# Side-chain swaps in a nanobody against a UrcA family protein

The starting design is a 116-residue nanobody (VHH) modelled against a UrcA family protein from Lichenibacterium ramalinae.

Target sequence: MALAAAPVAVQPANATPALSANDRRLVDLADAYEALDRRCNEHTAAHRYDHTSETDDEFDVLTTGFGPLEEECAVTPADSLVGVIAKARLCLSPTARGCADNEHAFSIADDLCRLQAMGGLHV

Starting nanobody: EVKLVESGGGLVQPGGSLRLSCAASGSTEGLDIMGWYRQTPGKQRDLVADISLGGTTDYGDSVKGRFTISRDNTKNTVYLQMNSLKPEDTAVYYCYGFLNRRFQYWGQGTQVTVSS

The two are predicted to dock like this:
Amino acid sequence: MALAAAPVAVQPANATPALSANDRRLVDLADAYEALDRRCNEHTAAHRYDHTSETDDEFDVLTTGFGPLEEECAVTPADSLVGVIAKARLCLSPTARGCADNEHAFSIADDLCRLQAMGGLHV
Amino acid sequence: EVKLVESGGGLVQPGGSLRLSCAASGSTEGLDIMGWYRQTPGKQRDLVADISLGGTTDYGDSVKGRFTISRDNTKNTVYLQMNSLKPEDTAVYYCYGFLNRRFQYWGQGTQVTVSS
Repeated sequence: MALAAAPVAVQPANATPALSANDRRLVDLADAYEALDRRCNEHTAAHRYDHTSETDDEFDVLTTGFGPLEEECAVTPADSLVGVIAKARLCLSPTARGCADNEHAFSIADDLCRLQAMGGLHV
Repeated sequence: EVKLVESGGGLVQPGGSLRLSCAASGSTEGLDIMGWYRQTPGKQRDLVADISLGGTTDYGDSVKGRFTISRDNTKNTVYLQMNSLKPEDTAVYYCYGFLNRRFQYWGQGTQVTVSS
């Protein structure tokens, strides 16, 4: 039973506080989600008093951007509380509330349980 | 998915009154704004009135003081009381819903005609 040869060979030399690739990506997803939400709010405010088919179509195109961000967020594992908090920023958005399913809650819960088992939670 | 169903339109004489209703059904949790827009041929849909879940209202300038919007959150229904109607209020009135700051929904429209 050869238990440790490959995992030991690939571990980083230090446990640096720098963001992992996953956590950096999750922060970027949360930032992009919030920026898209701001663009949508700006569009709504600009056209609150009148609507045309053209401006409604523009809004519909804009809102198609939320789905891919939500999907990638749910399937990207967090490697620290920074990543978990990034997921929470997305889940707490009013824009996500009615369209989010239990997948995001399970994704956060899975990350927290895994990180606790690995000793990776820092408060 | 949200479905909006209007009722209460019709023909009325100037100075008369009408009450419009719009019931929302389906996945209505998060339907933060409900309201009414109106449209005449060749023009955009203009705000008549809207109301938030918290009861905050806004009105188009031409209807302030004559129209009153209200909302029953337990029935997901919005009402528009239209008083002192004028020929320029003649239009198709559309119920509008805005869910989670993301999804816009429109009713089929109901005709209001104020004939002099």

Residues are numbered sequentially along each chain, not by an antibody scheme. Every structure and verdict here is a prediction, and no affinity is measured.

The binder's framework lies along a target loop, with binder R45 and L47 forming backbone hydrogen bonds to target H51 and Y49. Binder D50 and D58, in CDR2, both form salt bridges with target R48. CDR3 reaches across the neighbouring helices, meeting target D56, F59, F66, E70 and P94, among others.

Each variant is made from, and compared with, the best design so far, called the parent. Swaps always refer to binder residues.

## R101P/F103W

In CDR3, R101 rests against target P94, while F103 has no steady contact. The model says the pair greatly weakens the interface.

No reliable pose emerges. Proline restricts the backbone and tryptophan adds bulk, so either could disturb the loop.

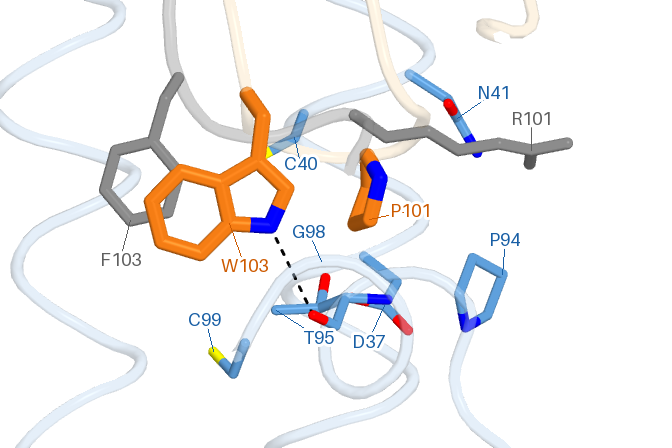
R101P/F103W near target N41, P94 and G98, with old side chains gray, new ones orange and target residues blue. Dashes in these pictures mark polar contacts in a single prediction; the text follows the consensus of the predictions, so the two can differ.

## Y96R/N100Y

Y96, at the base of CDR3, lies against target H51, and N100 only grazes target P94, T95 and R97 to C99. Together, these swaps yield a looser predicted binder.

The model cannot place it confidently. Replacing a ring with a positive charge beside the histidine may be costly, but the new tyrosine could also be responsible.

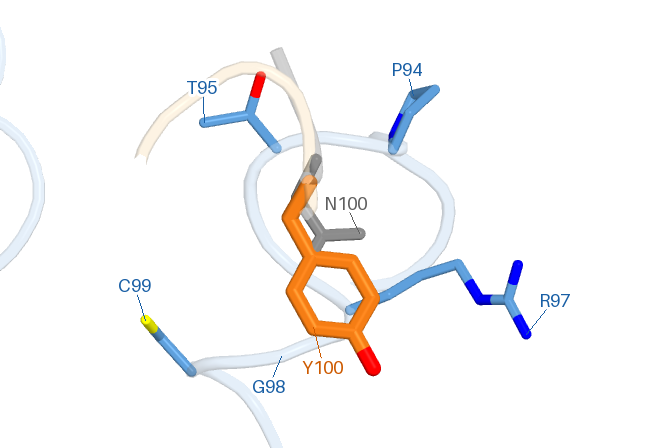
N100Y near target P94, T95, R97 and G98.

## E29F/Q104A

E29, in CDR1, brushes target R97. Q104, in CDR3, hydrogen-bonds to target D56 and leans on F59. The prediction flags a large possible loss of affinity.

There is no dependable pose. Alanine cannot make the bond to D56, which offers one explanation, although the pairing leaves it untested.

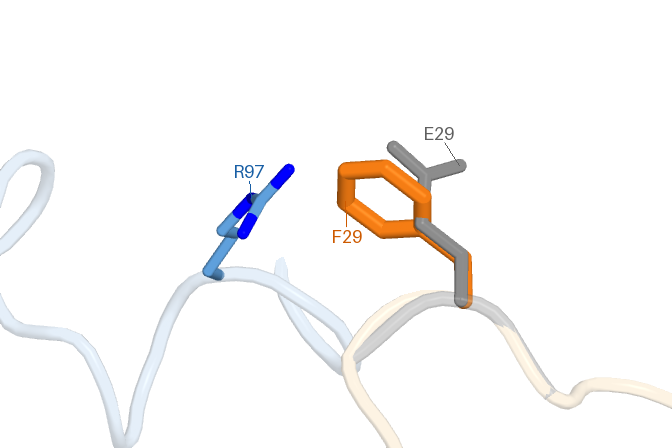
E29F beside target R97, with the variant overlaid on the parent's pose.

## D50S

Binder D50 forms a salt bridge with target R48. Set against the parent, this variant's predicted binding is judged far worse.

The complex no longer has a convincing pose. Serine is shorter and uncharged, and since it is the only change, the likely lesson is that target R48 needs a negative partner here.

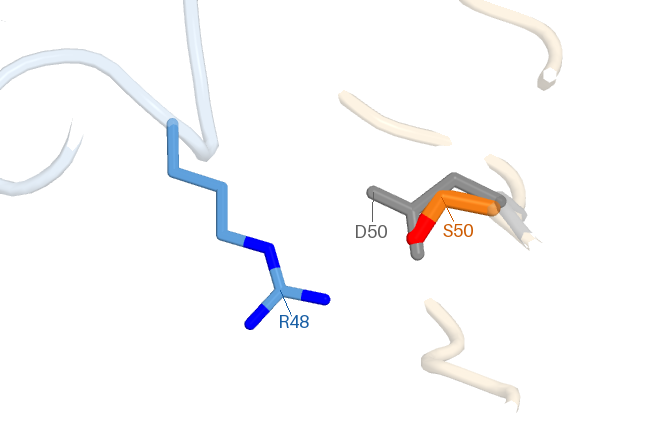
D50S beside target R48, with the variant overlaid on the parent's pose.

## E29Y/Q104Y

Tyrosines replace E29, at the edge of target R97, and Q104, which meets target D56 and F59. One would expect this variant to bind more weakly than the parent.

Its placement is uncertain. A rigid ring may fit beside D56 less well than a flexible polar chain, though the lost charge at 29 could also matter.

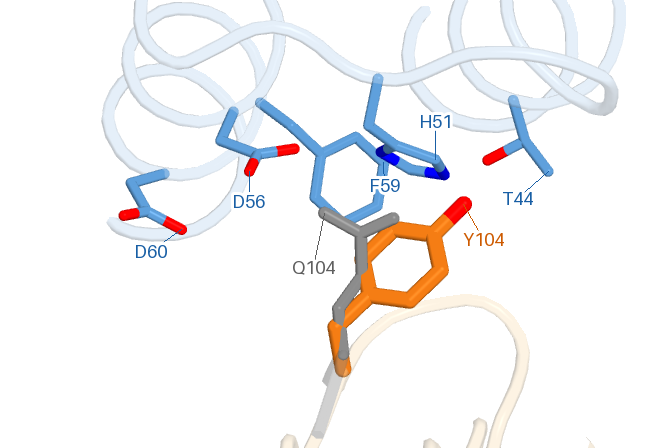
Q104Y near target H51, D56 and F59.

## F98L/R101H

In CDR3, F98 sits against target T44 and F59, and R101 against target P94. With both swapped, the binder is predicted to bind more readily, and it becomes the parent.

L98 keeps the contact with F59 but gives up T44, while H101 still rests on P94. Smaller side chains may let the loop settle more comfortably, but these contacts do not explain the gain or assign it to either swap.

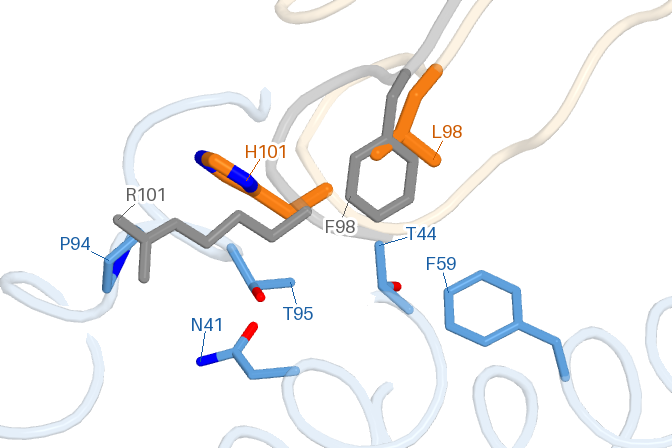
F98L/R101H near target T44, F59 and P94.

## Y96L/Q104E

Y96 contacts target H51, and Q104 donates a hydrogen bond to target D56. According to the model, these swaps severely weaken the interface.

No trustworthy pose remains. Glutamate would bring a negative charge up to D56 and probably repel it, while leucine removes the ring beside H51.

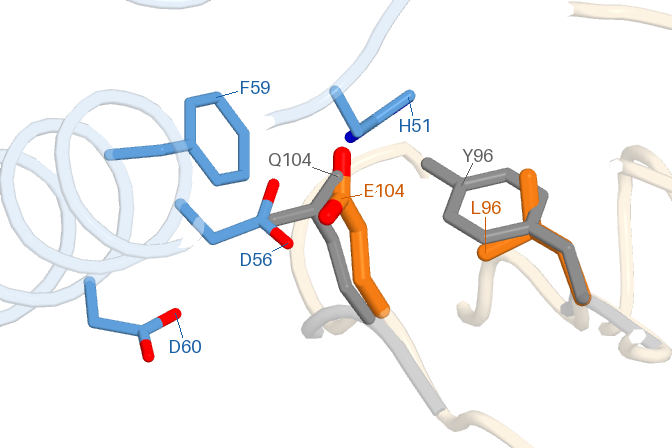
Y96L/Q104E near target H51, D56 and F59, overlaid on the parent's pose.

## Y96M/L98V

Both positions provide packing, Y96 against target H51 and L98 against target F59. Applied to the parent, the pair yields a much looser predicted binder.

The model finds no settled arrangement. Both replacements are hydrophobic, so shape may be the issue: methionine lacks a flat face, and valine may fall short of F59.

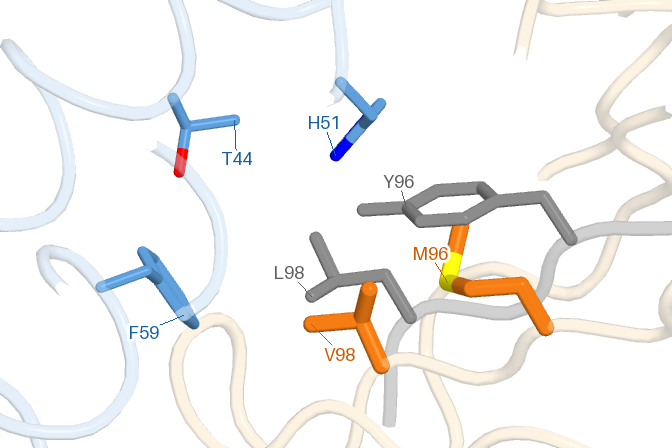
Y96M/L98V near target T44, H51 and F59.

## E29F/N100F

In this parent, E29 grazes target G98, and N100 lies against that glycine and hydrogen-bonds to its backbone. The prediction points to a possible loss of affinity.

F29 finds no steady partner. F100 packs against target T95, R97 and G98, and its backbone bonds to T95. Broader contact evidently guarantees nothing, perhaps because it costs the asparagine's hydrogen bond or the negative charge near R97.

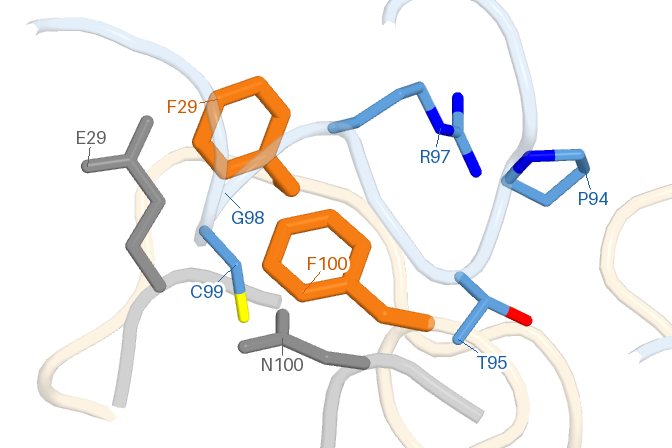
E29F/N100F near target T95, R97 and G98.

## Q104R

Here Q104, which bonds to target D56 and touches F59, changes alone. Compared with the parent, the variant's computed binding is far worse.

The model offers no firm pose. Arginine should complement an aspartate, so charge does not explain this. The longer side chain may be hard to accommodate in this parent's loop.

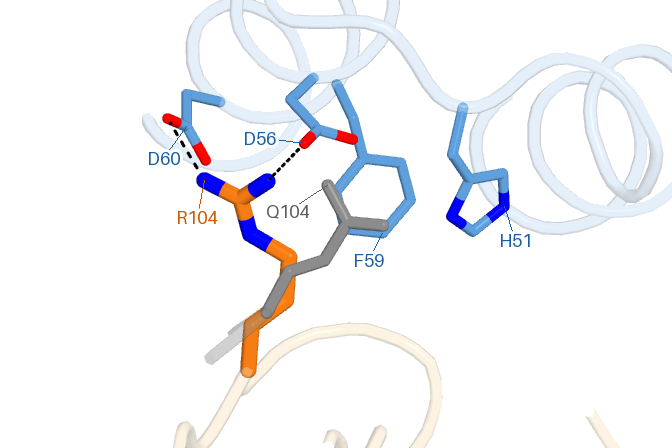
Q104R near target H51, D56 and F59.

## R102Q

R102, in CDR3, forms a salt bridge with target E70, hydrogen-bonds to target Y33, and lies along target F66 and T95. One would expect this variant to bind far more weakly.

It cannot be positioned with confidence. Glutamine is polar but lacks arginine's charge and reach, which this site probably needs.

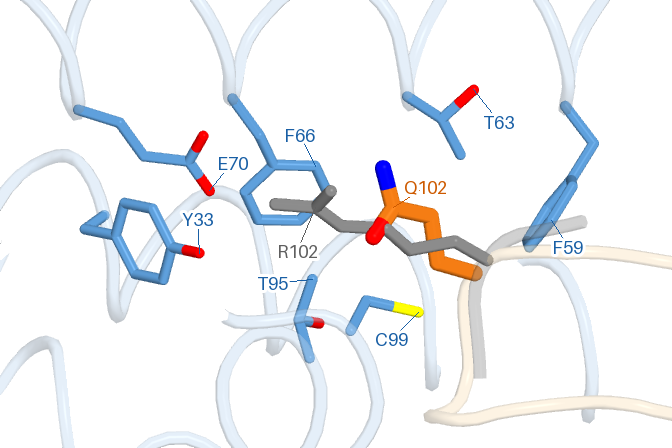
R102Q near target Y33, F66, E70 and T95.

## R102F/Q104N

These swaps alter the binder's links to two target acids, R102 to E70 and Q104 to D56. The resulting binder is predicted to bind much less readily.

No credible pose is found. Phenylalanine cannot form the salt bridge, consistent with R102Q, and the shorter asparagine may struggle to reach D56.

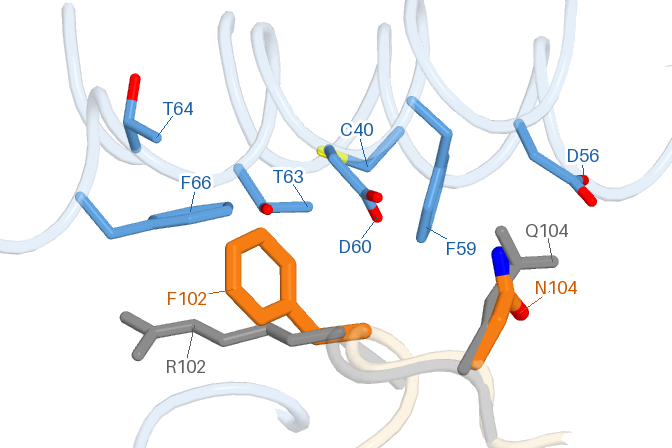
R102F/Q104N near target D56, F59 and F66, overlaid on the parent's pose.

## D58W/Y96F

D58 packs against target R48 and Y49, forming a salt bridge with the first and a hydrogen bond with the second. Y96 touches target H51. The model says the pair sharply weakens the interface.

The pose is unresolved. Tryptophan replaces a small acid with a bulky ring, which seems more disruptive than removing tyrosine's hydroxyl, but the effects cannot be separated.

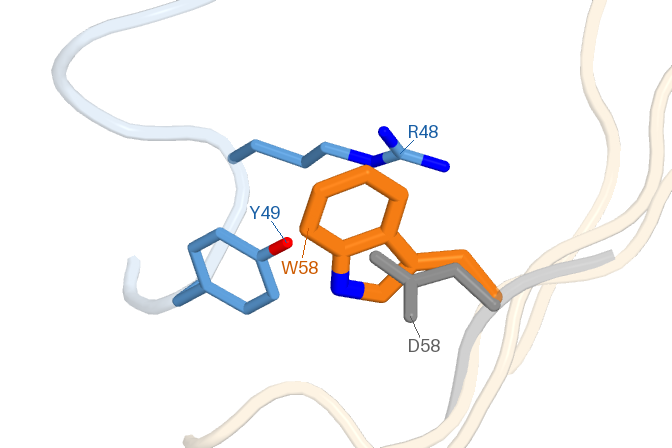
D58W beside target R48 and Y49, overlaid on the parent's pose.

## H101S

H101 rests on target P94. Serine here yields a binder predicted to be about equivalent to the parent, and it is not carried forward.

S101 loses P94 and only skims target F59. That suggests the packing on P94 contributes little in this parent.

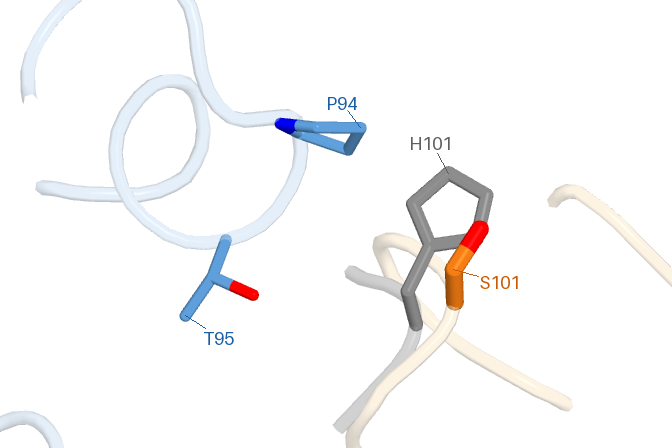
H101S near target P94 and T95.

## Y96V/N100L

Y96 lies against target H51, while N100 bonds to the backbone of target G98. The model flags a possible steep drop in affinity.

No pose is well supported. Valine removes the ring, and leucine's side chain cannot hydrogen-bond. Y96 has not been swapped alone, so its share of the loss is uncertain.

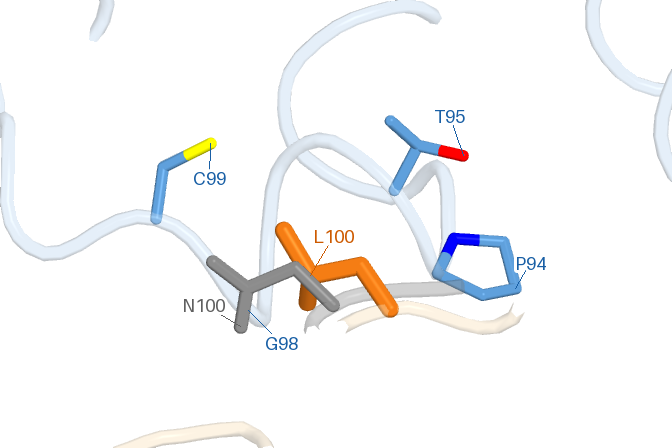
N100L near target P94, T95 and G98, overlaid on the parent's pose.

## D58E

This swap lengthens the CDR2 acid that meets target R48 and Y49 by one carbon. Its predicted binding is judged better than the parent's, and it is carried forward.

E58 still packs against both residues and hydrogen-bonds to Y49, but the salt bridge with R48 disappears. That bridge therefore seems dispensable. The extra length may ease the fit against Y49, though the contacts show no clear source of the gain.

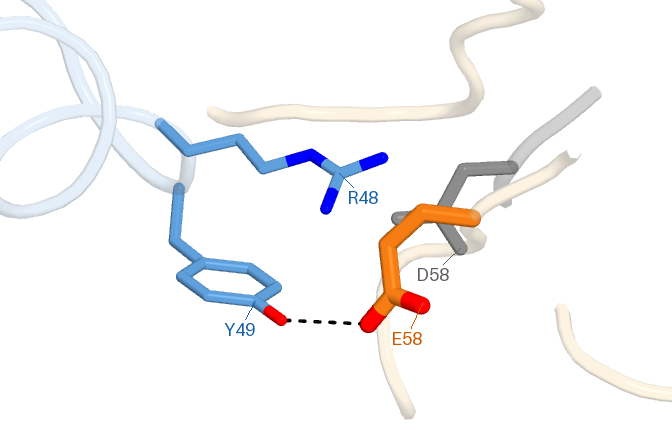
D58E beside target R48 and Y49.

## T28D

T28, in CDR1, has no steady contact with the target. One would expect the variant to bind more tightly, so it becomes the parent.

D28 makes no steady contact either. Elsewhere, binder Y37 now packs on target R48, and binder H101 hydrogen-bonds to target D37 and N41. The effect is presumably indirect, through loop shape or overall charge.

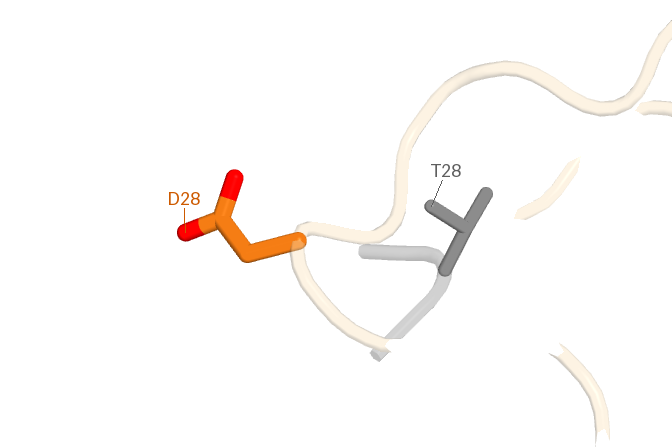
T28D in the two superimposed binders, with no target residue close enough to draw.

## N100G/Q104R

N100 now rests on target P94, while Q104 still meets target D56 and F59. With these swaps the binder is predicted to bind more readily, and both are kept.

R104 forms a salt bridge with target D56, hydrogen-bonds to target H43 and T44, and retains F59. G100 only grazes target P94 and R97. In CDR1, D32 gains a salt bridge to target R97, and G30 a backbone hydrogen bond to it. Binder H101 packs on target D37 but loses its bond to N41. Target H51 loses a hydrogen bond from binder Y37 and its packing with binder Y96.

Q104R alone was strongly disfavored in an earlier parent. Glycine may give the loop freedom to seat the arginine, but D58E and T28D have also arrived since, so the credit cannot be assigned.

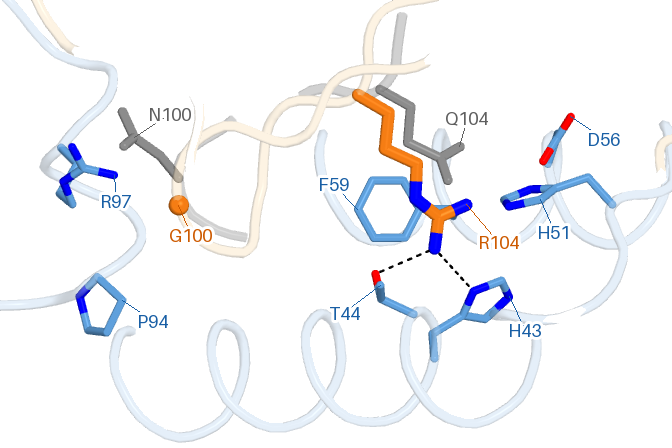
N100G/Q104R near target H43, T44, D56, F59 and R97.

## The resulting design

The best design overall carries T28D/D58E/F98L/N100G/R101H/Q104R. It is predicted to bind far better than the start, although confidence in its modelled interface is only moderate.

Final nanobody: EVKLVESGGGLVQPGGSLRLSCAASGSDEGLDIMGWYRQTPGKQRDLVADISLGGTTEYGDSVKGRFTISRDNTKNTVYLQMNSLKPEDTAVYYCYGLLGHRFRYWGQGTQVTVSS

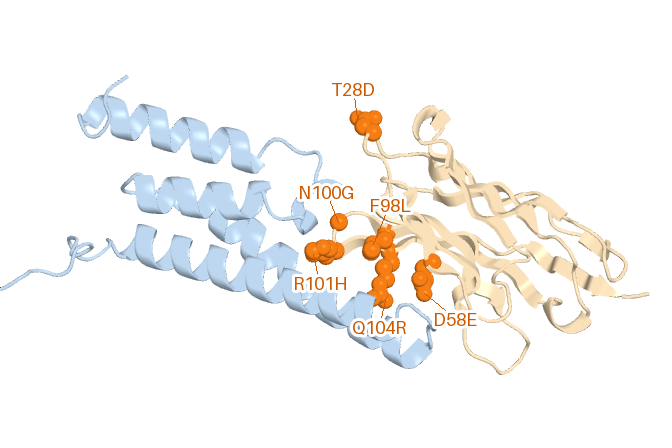
The whole final complex, with the target pale blue, the binder pale orange and the changed side chains as orange spheres.

## What this target wants from a binder

The predictions favor charged partners at two sites above all: aspartate at binder 50 for target R48, and arginine at binder 102 for target E70, its long chain lying across F66. A neutral replacement at either is enough to lose the pose. Binder 58 favors glutamate against target R48 and Y49, beside framework backbone bonds to the target loop that persist from start to finish.

At binder 104, the predictions favor a flexible hydrogen-bond donor facing target D56. That means glutamine, or arginine in the final setting, which includes G100. Leucine at 98 and histidine at 101 are favored as a pair, with serine tolerated at 101 in an earlier parent. An acidic CDR1 also appears to suit this target: binder E29 and D32 pair with target R97, and D28 seems to help indirectly.

The predictions argue against bulky residues at binder 29, 58 and 100, an acid at 104, and replacing Y96. These warnings are less certain because all come from paired swaps, and Y96 no longer packs on target H51 in the final design. As Q104R shows, a swap's predicted value can depend on the rest of the binder.